Mutating a nanobody against a Pseudomonas phage tail protein

The starting design was a 119-residue nanobody, modelled with all three CDR loops against a largely helical surface of a Pseudomonas phage tail protein. Every structure and binding change described here was computed rather than measured.

Target sequence: MSAPDFVARVGELDSLLAFYASVPTEYRDDIQDVLLYAQLFASHLNDFQGQWHNWMHYYRDRLESHGFVRQNLVIKDAVLLSSVSDFETASFRLASSVASAEVSALVRGAVRWLGIRDMATAYFRGGGFSESRGSMQIVPCEMTNDGLPSVMLCALRVGVDHGSAGMRRLVLHFKGGSYRFEPQRYAARRASVQGYLADKSHAVIRAFDPSELGLLAP

Starting nanobody: QVQLQESGGGLVQAGGSLRLSCAASGSISGIVFNGWYRQAPGKLRELVAAIFSSGDTFYADSVKGRFTISRDNAKNTVYLQMNSLKAEDTAVYYCNAKKYLSGKLQSYWGQGTQVTVSS

Numbering runs sequentially along each chain, without an antibody convention. In CDR1, V32 lay against target Y196 and K200, and F33 against target H44. In CDR2, F52 covered target F41 and H44, while F58 met target L45 and Y58. Binder S54 and D56 hydrogen-bonded to target Y37, and D56 also formed salt bridges with target R62 and R189. In CDR3, Y100 rested on target K200 and L105 on target H44. Each mutant was built on, and compared with, the baseline, meaning the best design so far.

1. The G30R mutant looked like an improvement in predicted binding. Glycine at this CDR1 position had made no consistent contact, whereas arginine reached target D199 and formed a salt bridge. Pairing with a previously unused carboxylate probably explained the gain, and G30R entered the baseline.

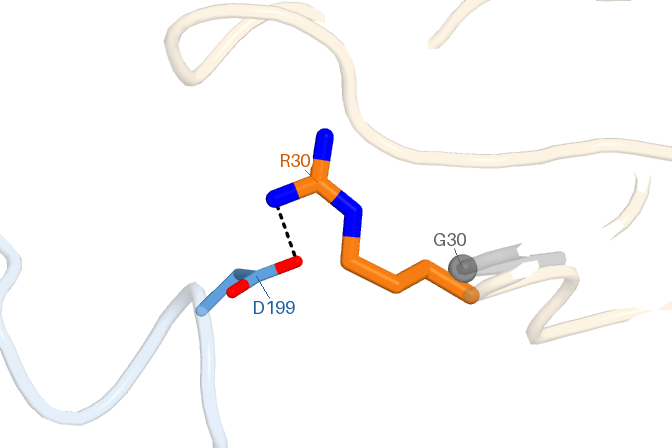
G30R beside target D199, with the old residue in gray, the new one in orange and the target in blue. Here and below, any dashes link polar atoms that lie close in one sampled model; the discussion ignores those that don't recur across predictions.

2. For the L105H variant, the predicted strength of binding fell sharply. Like leucine, the CDR3 histidine lay against target H44, and it added a hydrogen bond, but binder R30 no longer rested on target D199. The bond apparently could not compensate for replacing leucine's nonpolar surface.

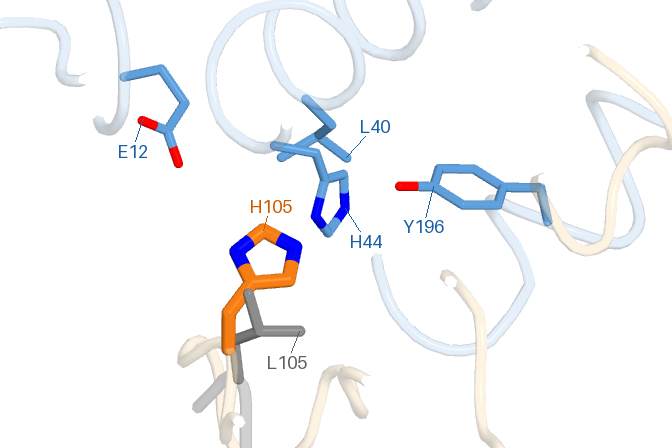
L105H with target L40, H44 and Y196.

3. The modelled interaction between the target and the V32I/S53G/D56E variant suffered badly. In the baseline, V32 touched target Y196, S53 grazed it, and D56 engaged target Y37, F41, R62 and R189. The mutant could not be placed reliably, and no single mutation could be blamed.

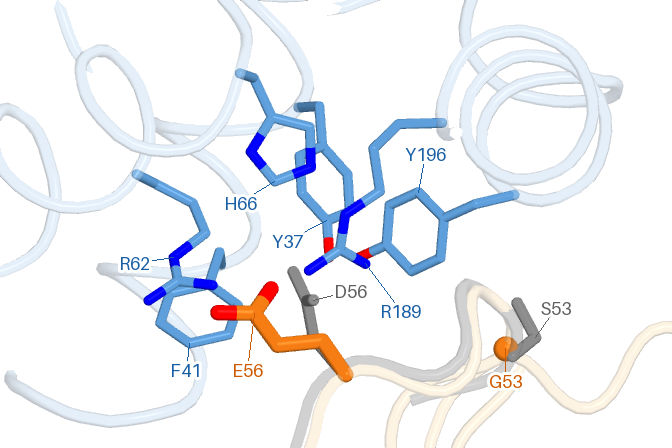
D56E and S53G overlaid on the baseline pose, near target Y37, R62, R189 and Y196.

4. In this model, F52Y/S53A/G103R appeared to leave the nanobody much worse at binding. F52 had covered target F41 and H44, while S53 and G103 only brushed target Y196 and K200, respectively. No dependable complex emerged to show which change was responsible.

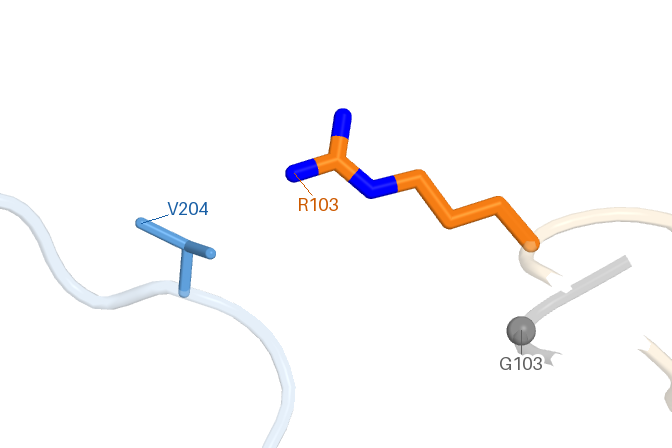
G103R overlaid on the baseline pose, near target V204.

5. The L105I mutant looked like a large step backward in predicted binding. Isoleucine kept the contact with target H44 and added target S43, but binder R30 again slipped off target D199. Since isoleucine is as nonpolar as leucine but branches nearer the backbone, shape probably mattered here as well as polarity.

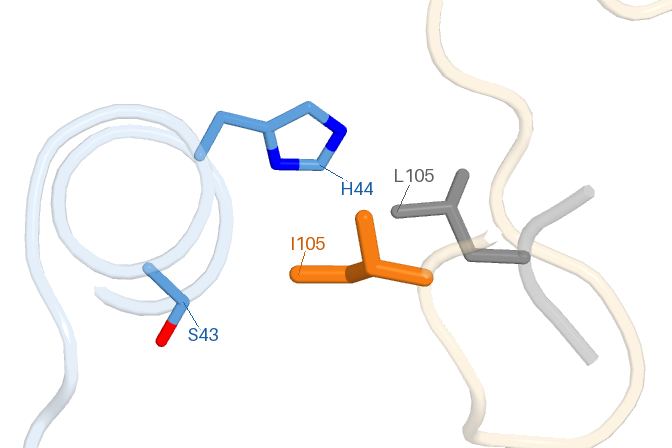
L105I with target S43 and H44.

6. For the S54A variant, computed binding weakened greatly. The CDR2 serine had hydrogen-bonded to target Y37 and made a backbone hydrogen bond with target S192. Alanine touched both residues but bonded to neither, suggesting that the hydroxyl helped anchor the loop. New packing of binder D56 on target Y37 did not make up the loss.

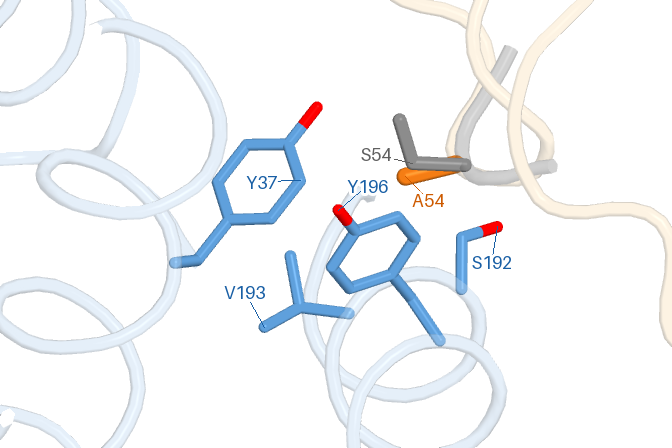
S54A with target Y37, S192, V193 and Y196.

7. The predicted interaction with the Y100D variant deteriorated severely. The CDR3 tyrosine had lain against target K200, and with aspartate the binder's position became uncertain. Although a carboxylate can pair with lysine, the broad ring, suited to lying along lysine's hydrocarbon stem, seemed more valuable.

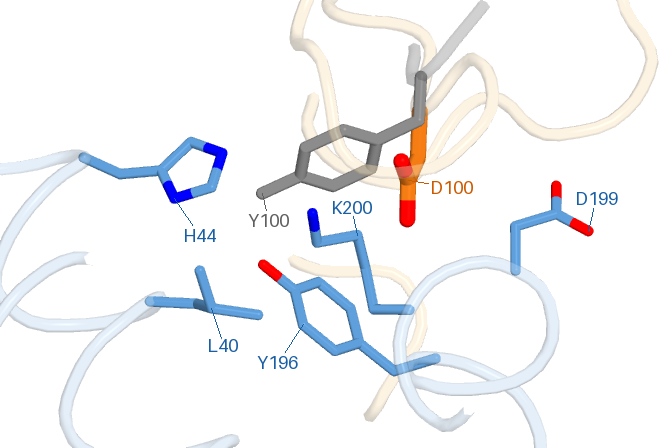
Y100D overlaid on the baseline pose, near target Y196, D199 and K200.

8. In this model, S54T appeared to make the nanobody a better binder. Threonine kept the hydrogen bond to target Y37 and, although the backbone bond to target S192 disappeared, packed against target Y37, S192, V193 and Y196. Its methyl group plausibly filled spare room while the hydroxyl stayed engaged. S54T joined G30R in the baseline.

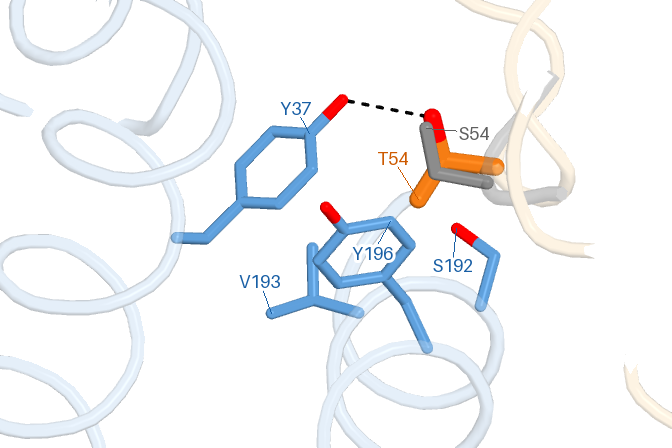
S54T with target Y37, S192, V193 and Y196.

9. The D56E mutant, now with that change alone, looked like a major setback in the prediction. Glutamate preserved the hydrogen bond to target Y37 and the salt bridges to target R62 and R189. However, its packing moved from R62 to Y37, and binder T54 lost touch with target V193. These small shifts hardly explained the loss, though the longer side chain may have crowded a site suited to aspartate.

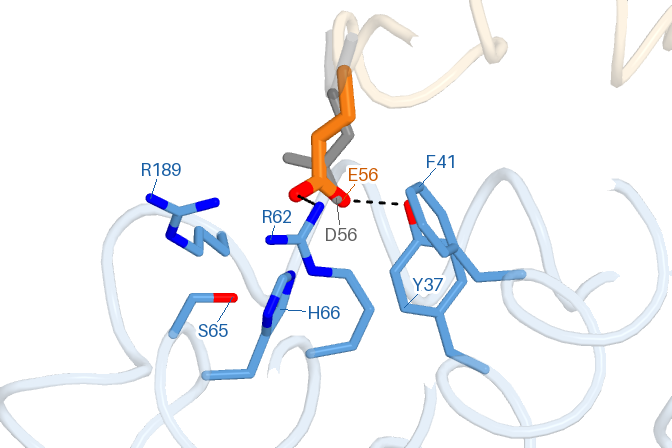
D56E with target Y37, F41, R62 and R189.

10. For the K98I variant, the expected strength of binding dropped steeply. The CDR3 lysine had only skimmed target H44, whereas isoleucine packed against it. Closer contact was therefore not enough, perhaps because a branched, nonpolar group offered the histidine no polar partner.

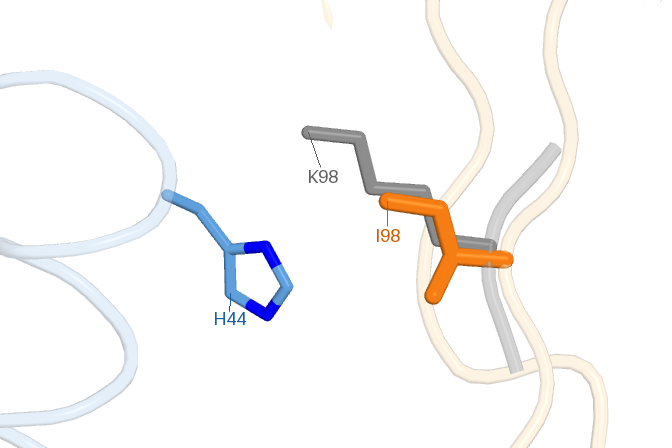
K98I beside target H44.

11. The computed interaction with the K98D variant was essentially unaffected. Aspartate touched and hydrogen-bonded to target H44, while binder T54 lost its packing on target V193 and binder D56 its packing on target R62. Tolerance of a charge reversal suggested that polarity mattered more here than the sign of the charge. The baseline kept K98.

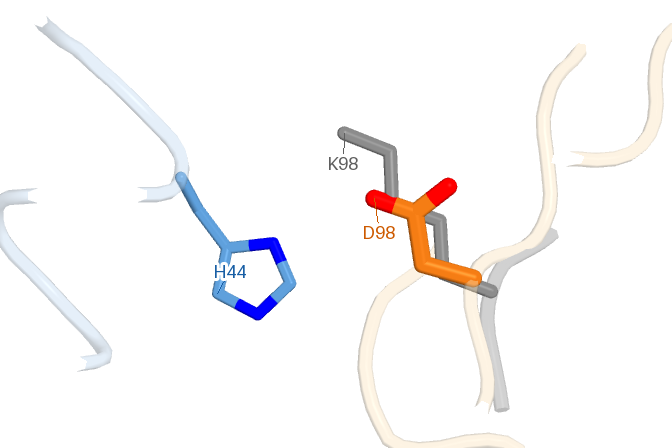
K98D beside target H44.

12. In this model, F58Y/K98R/S102G appeared to improve binding. The binder's new Y58 lay against target L45 and Y58, as phenylalanine had. R98 replaced lysine's glancing contact with packing and a hydrogen bond to target H44, while position 102 still made no lasting contact. Binder D56 gained target F41, and binder T54 lost target V193. The arginine was a plausible contributor, but no mutation was tested alone, and all three entered the baseline.

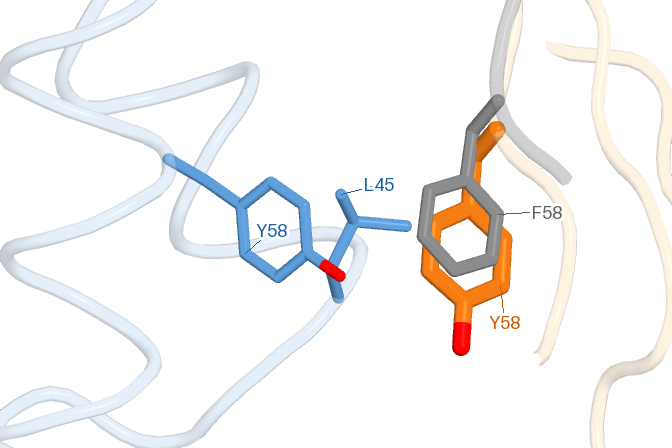
Binder F58Y with target L45 and Y58.

13. The F33D mutant looked like a substantial decline in predicted binding. In CDR1, a ring packed against target H44 gave way to a carboxylate hydrogen-bonded to it. Binder L47 gained contact with target L45, and binder T54 regained target V193, yet these additions apparently could not replace the aromatic surface.

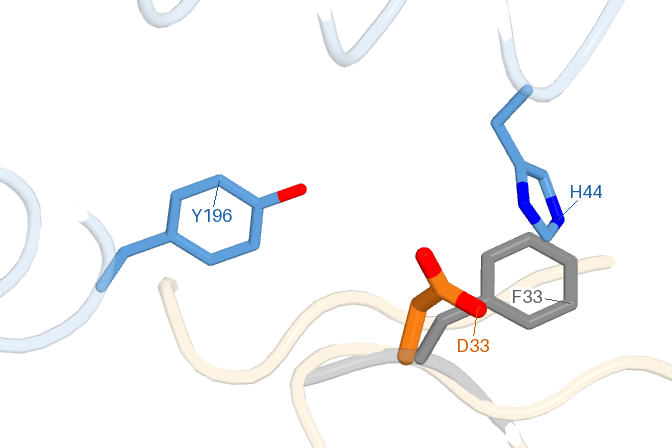
F33D with target H44 and Y196.

14. For the binder's Y58R variant, modelled binding weakened markedly. The tyrosine had rested on target L45 and Y58, and the mutant had no trustworthy placement. A flexible, charged arginine probably suited this hydrophobic patch less than either aromatic residue had.

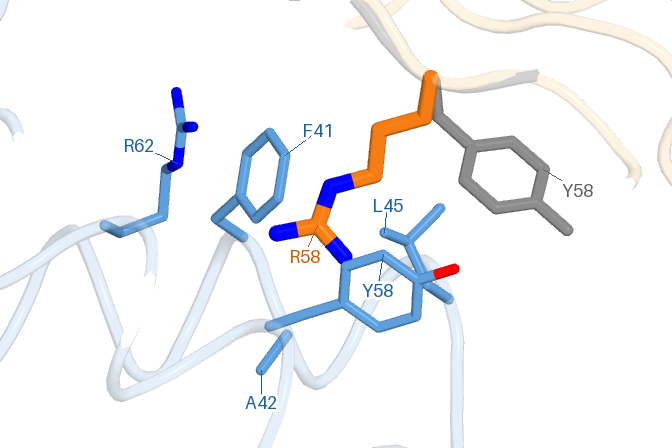
Binder Y58R overlaid on the baseline pose, near target L45, Y58 and R62.

15. The predicted interaction with the Y100F variant was about the same. Phenylalanine kept the contact with target K200 and also reached target Y196. Taken with Y100D, this suggested that the ring mattered and its hydroxyl was dispensable. The baseline retained Y100.

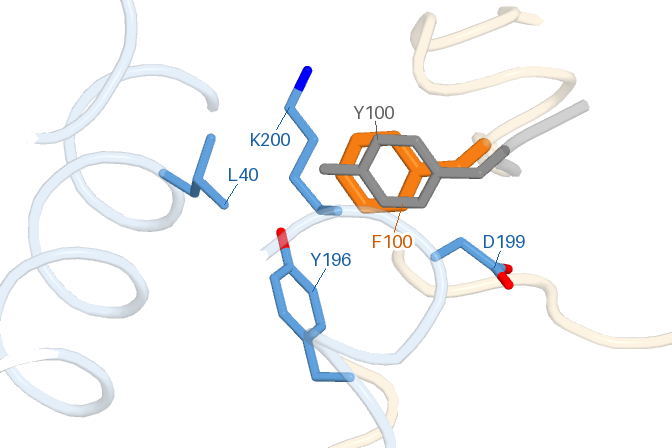
Y100F with target Y196, D199 and K200.

16. In this model, F52Y alone appeared to leave the nanobody far poorer at binding. Tyrosine still covered target F41 and H44 and added a hydrogen bond to H44, but binder D56 lost its packing on F41. The hydroxyl may have been awkward to accommodate in a snug site, disturbing the neighboring CDR2 contacts.

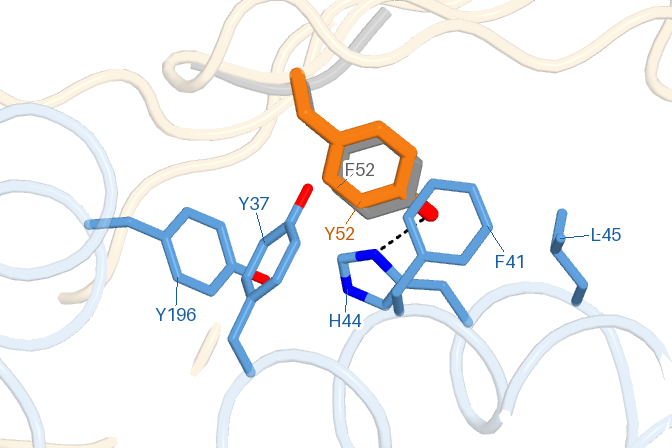
F52Y with target Y37, F41, H44 and L45.

17. The V32L/T54R/Y58I mutant looked like a severe loss in predicted binding. Binder V32 had touched target Y196, binder T54 had fitted among target Y37, S192 and Y196, and binder Y58 had covered target L45 and Y58. No reliable pose was found. Losing the hydroxyl at 54 or the ring at 58 could have contributed, but the effects were inseparable.

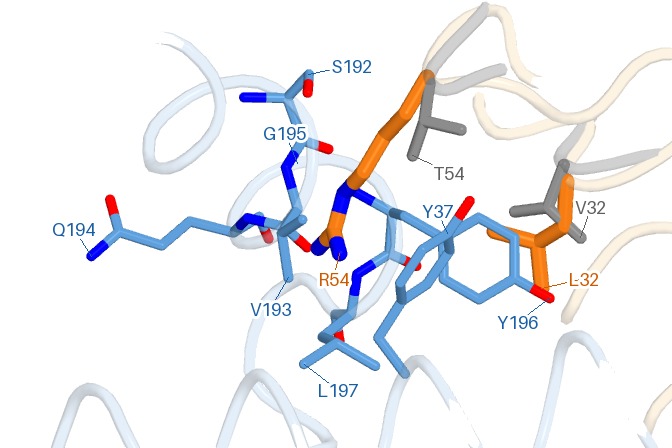
T54R and V32L overlaid on the baseline pose, near target Y37, S192 and Y196.

18. For the F33N variant, the computed strength of binding shrank greatly. With the ring against target H44 replaced by a small amide, the complex could not be modelled with confidence. Neutral asparagine fared poorly just as aspartate had, pointing to the missing ring rather than the charge.

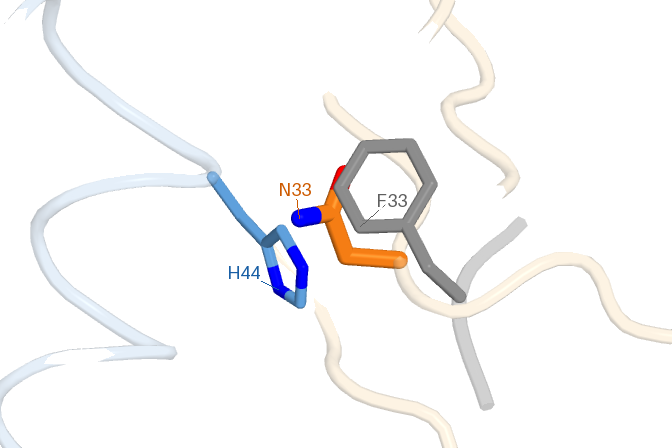
F33N overlaid on the baseline pose, near target H44.

The best design was that of mutant 12, carrying G30R/S54T/F58Y/K98R/S102G. It was predicted to bind far better than the start, with a confidently modelled interface, although the R30 salt bridge to target D199 was no longer among its steady contacts.

Final nanobody: QVQLQESGGGLVQAGGSLRLSCAASGSISRIVFNGWYRQAPGKLRELVAAIFSTGDTYYADSVKGRFTISRDNAKNTVYLQMNSLKAEDTAVYYCNARKYLGGKLQSYWGQGTQVTVSS

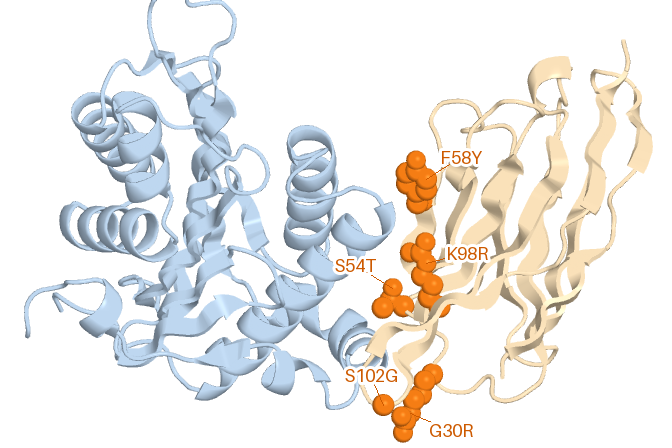
The final complex, with the target in pale blue, the binder in pale orange and the mutated side chains as orange spheres.

The predictions favored surrounding target H44 with nonpolar side chains of particular shapes: phenylalanine at binder positions 33 and 52, and leucine at 105. Beside them, position 98 suited a polar residue, with arginine in the best design. They also favored aromatic rings at binder 58, against target L45 and Y58, and at binder 100, against target K200. Valine remained at binder 32, touching target Y196, but was never varied alone.

Around target Y37, the predictions favored a small hydroxyl-bearing residue at binder 54, preferably threonine, and aspartate at binder 56 to pair with target R62 and R189. Arginine at binder 30 helped, though its contact was less secure. They argued against lengthening the acid at 56, placing isoleucine at 98 or 105, and replacing rings with small polar or charged groups. Above all, a new hydrogen bond to target H44 from binder 33, 52 or 105 did not repay the loss of the original nonpolar fit.